# Shaping a minibinder against a CBS domain protein

A proline in a short helical turn, flanked by leucine and histidine, was the landmark of this site on a CBS domain-containing protein from Actinomycetes. A 91-residue minibinder faced the turn and its neighbouring loops and strands, mainly through its third and fourth helices.

Target sequence: MTPLVAEVMLASPIVLDGSATVDEVRTVFASSHVHMVLLTSSGHVGEPLLGTLVREDLLGPEGARGAVLPHARLAGRTVGADLLADDVRRSMQAAGQRRAAVVDGDGLLLGLLCLKHHGGGFCTDAGVASRRAARRSDADQTKAVSRAPRT

Starting binder: SLEEKIISYLKEIIELKKNPEKTTDKDIDELVKKVFSESKAGKFIYKEYKKLVKEGKLTKEEKLSILINQLKQLAQNVSPELYEEVVKELQ

Folding the sequences together gives this model.
Amino acid sequence: MTPLVAEVMLASPIVLDGSATVDEVRTVFASSHVHMVLLTSSGHVGEPLLGTLVREDLLGPEGARGAVLPHARLAGRTVGADLLADDVRRSMQAAGQRRAAVVDGDGLLLGLLCLKHHGGGFCTDAGVASRRAARRSDADQTKAVSRAPRT
Amino acid sequence: SLEEKIISYLKEIIELKKNPEKTTDKDIDELVKKVFSESKAGKFIYKEYKKLVKEGKLTKEEKLSILINQLKQLAQNVSPELYEEVVKELQ
Repeated sequence: MTPLVAEVMLASPIVLDGSATVDEVRTVFASSHVHMVLLTSSGHVGEPLLGTLVREDLLGPEGARGAVLPHARLAGRTVGADLLADDVRRSMQAAGQRRAAVVDGDGLLLGLLCLKHHGGGFCTDAGVASRRAARRSDADQTKAVSRAPRT
Repeated sequence: SLEEKIISYLKEIIELKKNPEKTTDKDIDELVKKVFSESKAGKFIYKEYKKLVKEGKLTKEEKLSILINQLKQLAQNVSPELYEEVVKELQ
């Protein structure tokens, strides 16, 4: 079975509220490994998507204290959660696009679709990847196999 | 039709841009309201727009940017041809 976009998307993208400033978004891009910032009314997944930003949106001379919403885009940057992931991947690759916000039929933000370089599939959740890396450095954590106490 | 409305909004935006010295904040705000009423997503963005206006955080140029970005979104949802026309006319 070919997976749906909802099944391969990152569930914890970076989301800011719609009153975010240019400087705040530039700080996120500078201080983290984030390639797309999403805007909602309160900065949460599950709210209507107001816009998206990539670094290239903020290369101009716009003022640091100005609102970021005028620079945000939606056109060409959203995909539906119920679409087949491989179809969306091919369309994104053909358009030279590696990130898209995932929305439902009502425009509620659900996640972020992220493609690996060179067609290597989909990026993993950053939180999951970080936790997996930490577990690998702790080697032999598999020896802590569940010995749940019996109540 | 939505296509006819988008073409009409495009012409209004072009006129506002031609005469920036005659363009008031009220002129822009009224057109923003109309354009953002055309979709559910637009209505949510309009609530944030109004909040920023009330807080004095949007210049006329920034308001026009928000307006133009929404018109491009509406046009893309209608057809690639309409999207290209809107982008071309607003260059």

All structures were computed, and each change was judged from its modelled interface rather than by measurement. Every step altered the baseline, the best design up to that point, and was compared with it.

## Contacts with target Leu50, Pro70 and Ala75

The first step changed binder isoleucine 45 to leucine and serine 65 to glycine. Ile45 had rested against target Leu50, and Ser65 against target Pro70. Predicted binding was far weaker, and the variant could not be placed reliably. Leucine branches differently from isoleucine and glycine tends to loosen helices, so either could have been responsible.

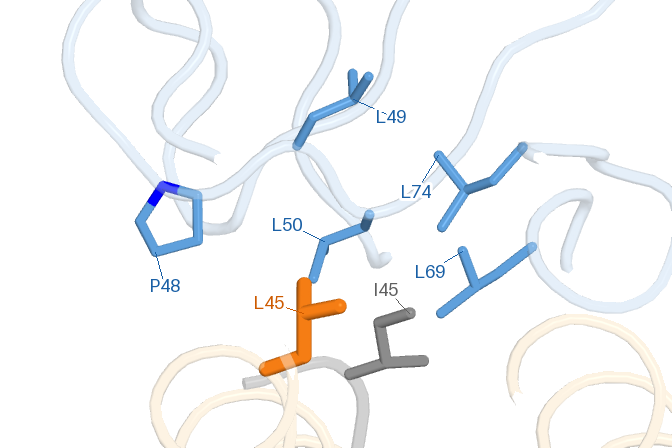
Isoleucine 45 to leucine, with the old side chain in gray, the new in orange, and target residues including Leu50 and Leu69 in blue. Dashes in these pictures mark polar contacts in a single prediction; the text goes by what most predictions agree on, which may be fewer bonds.

Next, binder glutamate 62, which touched target Pro70 from helix 4, became aspartate. This design was expected to be a stronger binder and became the baseline. Asp62 kept the same contact and charge. The shorter side chain may have fitted better, though the contacts did not show why.

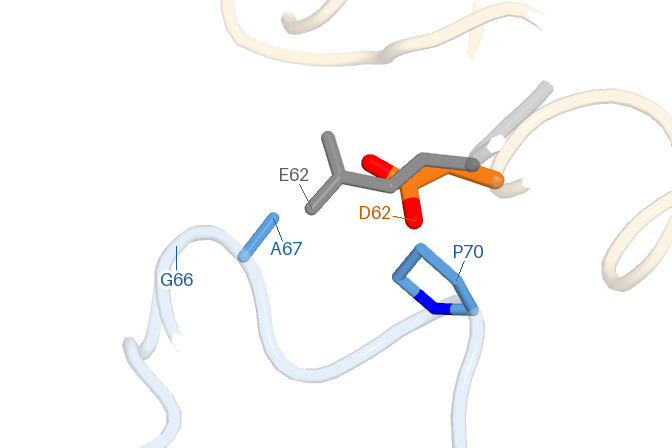
Glutamate 62 to aspartate, beside target Gly66, Ala67 and Pro70.

Further along helix 4, glutamine 73 to arginine replaced a binder residue that lay against target Leu74 and hydrogen-bonded to the backbone of Ala75. Predicted binding became much weaker, with no dependable bound arrangement. Arginine, longer and positively charged, probably could not reproduce the amide's fit against that loop.

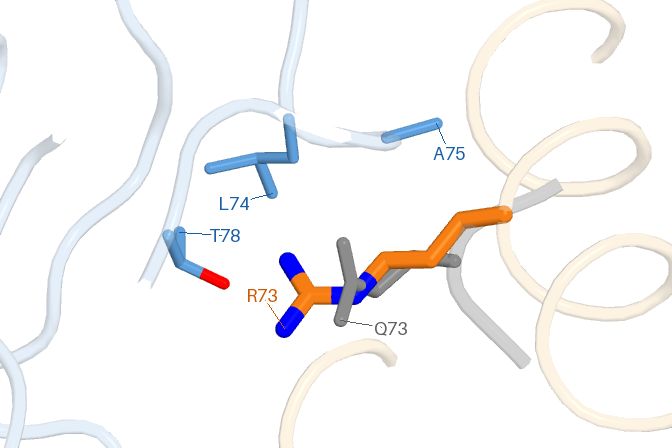
Glutamine 73 to arginine, near target Leu74, Ala75 and Thr78.

## Around the two prolines and target Asp106

The fourth step changed binder lysine 17 to arginine and phenylalanine 44 to lysine. Lys17, in helix 1, had no lasting target contact, whereas Phe44 covered target Pro48. The variant was expected to be a far weaker binder, and its position was uncertain. Trading a ring on proline for a charged chain seemed the likelier cause, although it was not tested alone.

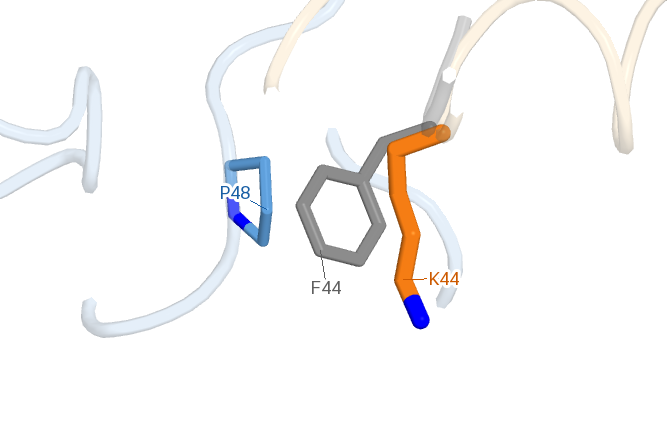
Phenylalanine 44 to lysine, superimposed on the earlier complex beside target Pro48.

Binder leucine 58 to glutamate was then paired with isoleucine 66 to serine. Leu58, in a loop, had touched target Pro70, and Ile66 had touched both Leu69 and Pro70. Predicted binding was much weaker, and no convincing complex formed. Both replacements put polar groups against a nonpolar turn, plausibly removing its hydrophobic cover.

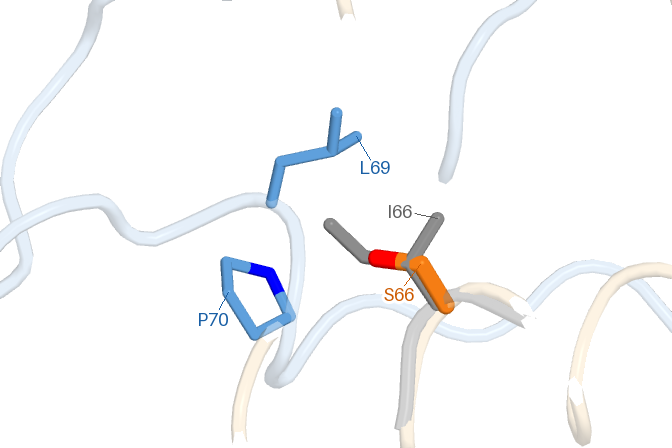
Isoleucine 66 to serine, overlaid on the earlier complex with target Leu69 and Pro70.

The sixth step changed binder lysine 40 to leucine and asparagine 77 to glutamate. Lys40 had initially formed a salt bridge with target Asp106 but now only grazed it, and Asn77 made no consistent contact. Predicted binding was stronger, and both replacements entered the baseline. Leu40 lay against Asp106, while Glu77 stayed clear of the target. Binder Leu52 also shifted from target Ala67 toward Ser19, and binder Gln73 gained packing on Ala75. The salt bridge thus appeared dispensable, but neither replacement could be credited separately.

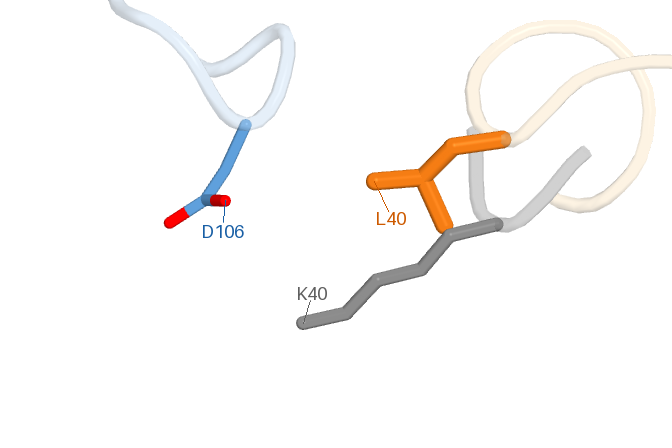
Lysine 40 to leucine, next to target Asp106.

## Along helix 3 and across to position 62

Binder leucine 52 to phenylalanine came with aspartate 62 to phenylalanine. Leu52 had contacted target Ser19 and Leu69, and Asp62 had contacted Pro70. The result was expected to be a much weaker binder and had no reliable placement. Either ring might have been too bulky.

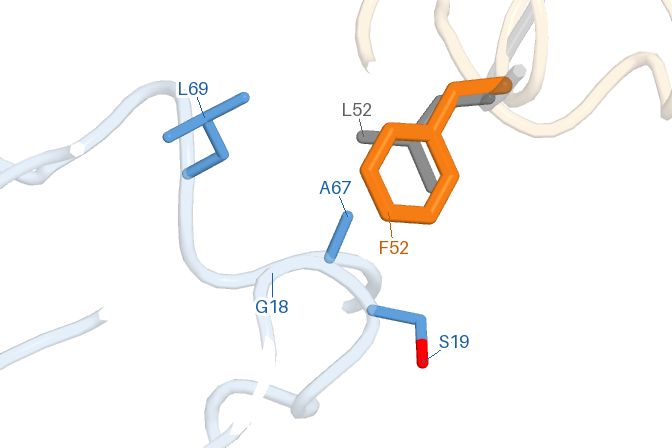
Leucine 52 to phenylalanine, superimposed on the earlier complex near target Ser19, Ala67 and Leu69.

The eighth step changed only binder leucine 52 to tyrosine, at the same contact with target Ser19 and Leu69. Predicted binding was far weaker, again without a credible complex. Taken with the preceding step, this suggested that the space suited leucine but could not accommodate an aromatic ring.

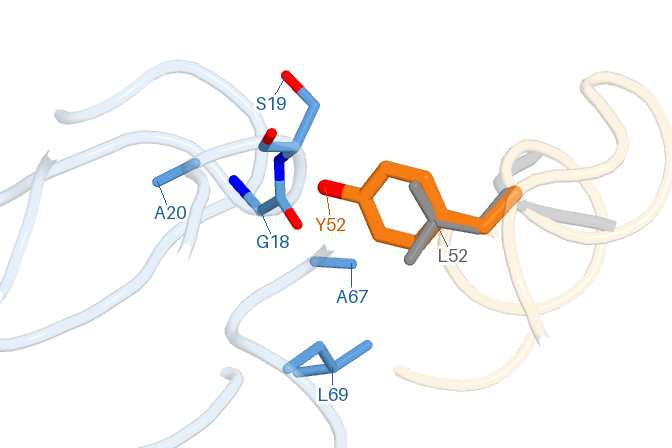
Leucine 52 to tyrosine, overlaid on the earlier complex near target Gly18, Ser19 and Leu69.

Binder phenylalanine 44 to valine and aspartate 62 to glycine altered the contacts with target Pro48 and Pro70, respectively. The pair made predicted binding much weaker. Val44 still reached Pro48, but Gly62 scarcely met Pro70. Reduced coverage of the prolines, or less stable helices, could have explained the loss.

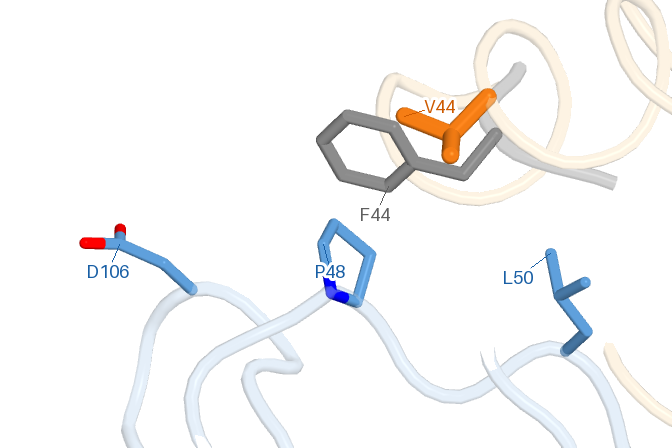
Phenylalanine 44 to valine, with target Pro48, Leu50 and Asp106.

The tenth step changed binder isoleucine 45 to valine and glutamate 48 to phenylalanine. Both had touched target Leu50; Glu48 also met Gly18 and Leu69 and hydrogen-bonded to the Ser19 backbone. This variant was expected to be a far weaker binder. Val45 kept its contact. Phe48 retained Gly18 and Leu50 and reached Ser41, but lost Leu69 and the hydrogen bond. A ring may have suited this partly polar edge poorly, though the valine could also have contributed.

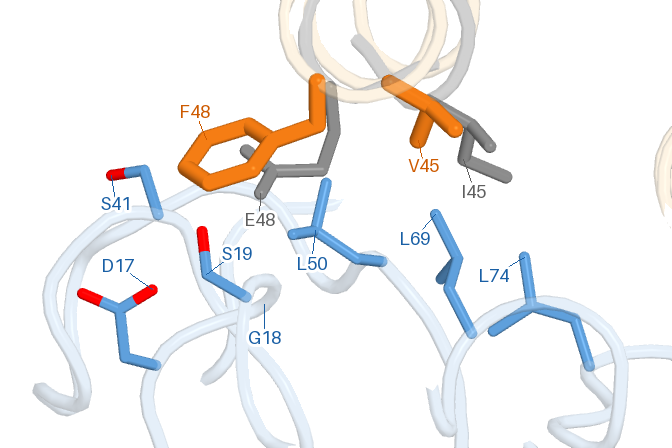
Glutamate 48 to phenylalanine and isoleucine 45 to valine, with target Gly18, Ser19, Ser41, Leu50 and Leu69.

## The surface around binder positions 41 and 44

Binder alanine 41 to phenylalanine was combined with serine 65 to isoleucine. Ala41 had made no regular target contact, while Ser65 touched target Pro70. Predicted binding was stronger, and this design became the baseline. Phe41 reached target Leu49, Leu74, Val103 and Gly107, and Ile65 spanned Pro70 and His71. Binder Phe44 gained contact with Gly107, binder Gln73 exchanged packing on Leu74 for a backbone hydrogen bond, and binder Glu48 lost its bond to Ser19. Filling an unused hydrophobic pocket and covering more of the turn were both plausible benefits.

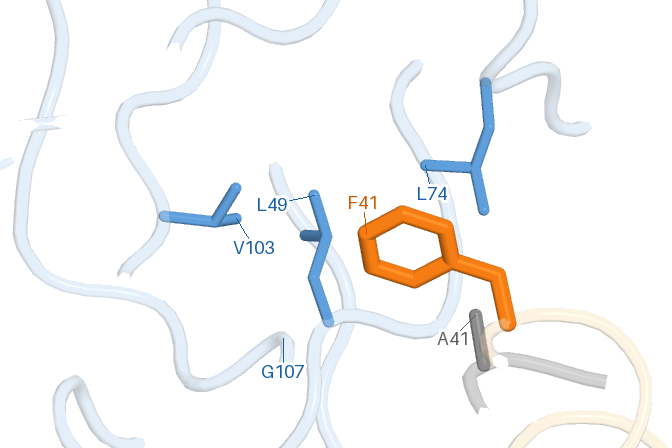
Alanine 41 to phenylalanine, among target Leu49, Leu74, Val103 and Gly107.

The twelfth step changed binder phenylalanine 44 to asparagine and isoleucine 45 to valine. Phe44 now lay on target Pro48 and Gly107, and Ile45 on Leu50. The variant was expected to be a weaker binder. Asn44 kept only Pro48, while Val45 touched Leu50 and Leu69. Binder Ile65 lost target His71 and binder Ile66 lost Leu69, suggesting that the smaller side chains had disturbed packing across the interface.

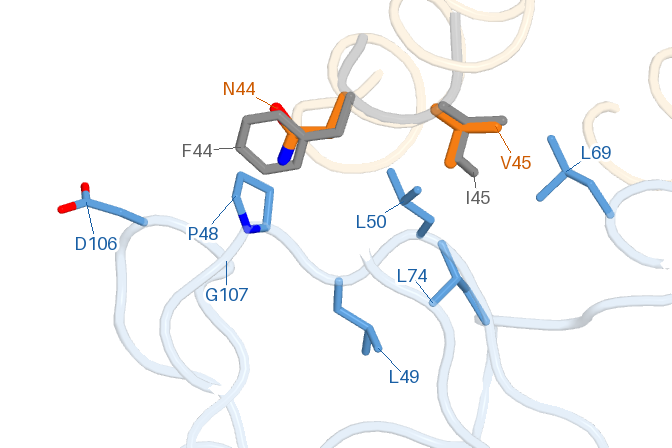
Phenylalanine 44 to asparagine and isoleucine 45 to valine, with target Pro48, Leu50, Leu69 and Gly107.

Binder phenylalanine 41 to tryptophan accompanied lysine 57 to arginine. Phe41 had occupied the pocket, and Lys57, in a loop, had brushed target Ser19 and Ala67. Predicted binding was far weaker. Trp41 nevertheless kept the pocket contacts, reached target Thr78 and hydrogen-bonded to the Leu49 backbone, while Arg57 bonded to the Ser19 backbone. Meanwhile, binder Phe44 lost Gly107, Ile65 lost His71, and Gln73 lost its bond to Leu74. Either larger side chain might have pushed the helices out of position, at a cost the new bonds did not repay.

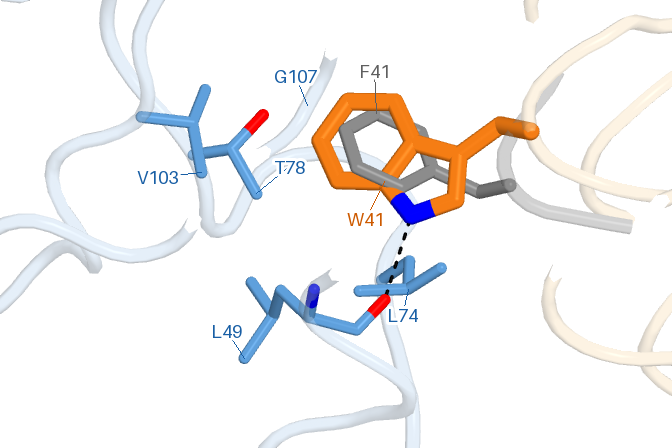
Phenylalanine 41 to tryptophan, among target Leu49, Leu74, Thr78, Val103 and Gly107.

Binder phenylalanine 44 to asparagine was next paired with isoleucine 66 to phenylalanine. The old residues had covered target Pro48 and Gly107, and Leu69 and Pro70, respectively. Predicted binding was essentially unchanged, so the baseline stood. Asn44 touched only Pro48, while Phe66 preserved the contacts with the turn. Binder Glu48 gained a hydrogen bond to target Ser41, and binder Phe41 lost Leu49. Opposing effects may have cancelled.

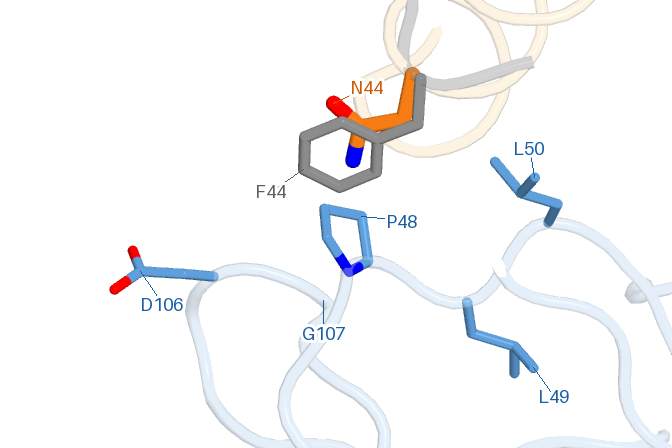
Phenylalanine 44 to asparagine, near target Pro48, Asp106 and Gly107.

The fifteenth step tested binder phenylalanine 44 to asparagine alone, removing the ring from target Pro48 and Gly107. This design was expected to be a weaker binder. Asn44 again kept only Pro48. Binder Glu48 regained its bond to Ser19 but lost Leu69, while Phe41 lost Leu49 and Ile65 lost His71. The ring therefore seemed to support neighbouring contacts, and Phe66 had probably compensated for its absence in the previous step.

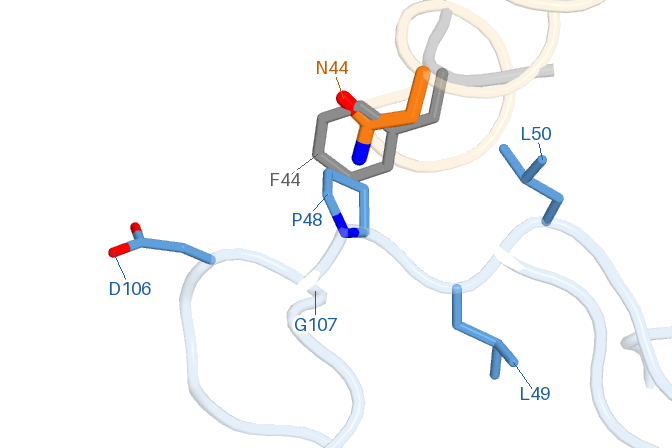
Phenylalanine 44 to asparagine as a single replacement, with target Pro48, Leu49 and Gly107.

## The interface as a whole

The best design came from the eleventh step and carried Leu40, Phe41, Asp62, Ile65 and Glu77. Its interface was modelled with confidence, and its predicted binding was far stronger than that of the starting design.

Final binder: SLEEKIISYLKEIIELKKNPEKTTDKDIDELVKKVFSESLFGKFIYKEYKKLVKEGKLTKEDKLIILINQLKQLAQEVSPELYEEVVKELQ

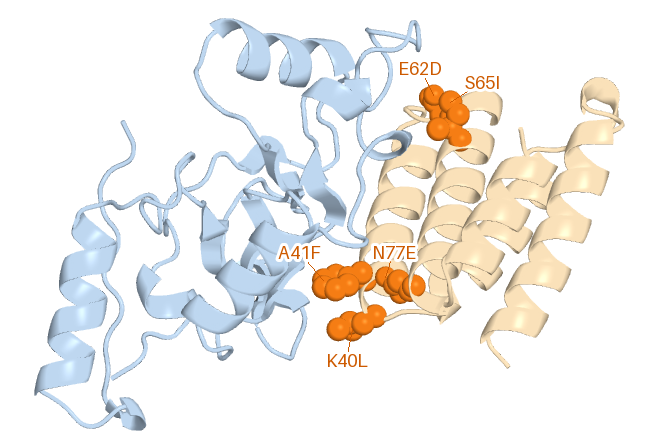
The final complex, with the target in pale blue, the binder in pale orange, and side chains that differ from the start as orange spheres.

The predictions favored closely fitted hydrophobic side chains. On binder helix 3, these were phenylalanine at 41 in the pocket formed by target Leu49, Leu74, Val103 and Gly107, phenylalanine at 44 over Pro48, isoleucine at 45 against Leu50, and leucine at 52 against Ser19 and Leu69. On helix 4, isoleucines at 65 and 66 covered the Pro70 turn, with phenylalanine apparently also acceptable at 66.

Polar side chains suited the margins. Binder Glu48 lay beside target Gly18, and aspartate was preferred to glutamate at 62. Binder Asn69 hydrogen-bonded to the backbone of target Pro70, Gln73 to that of Leu74 and Ala75, and Gln76 to target Arg73.

The clearest things to avoid, by prediction, were tyrosine at binder position 52, arginine at 73 and asparagine alone at 44. Paired replacements also cautioned, less decisively, against glycine in helix 4, polar residues at 58 and 66, a ring at 48 and tryptophan at 41.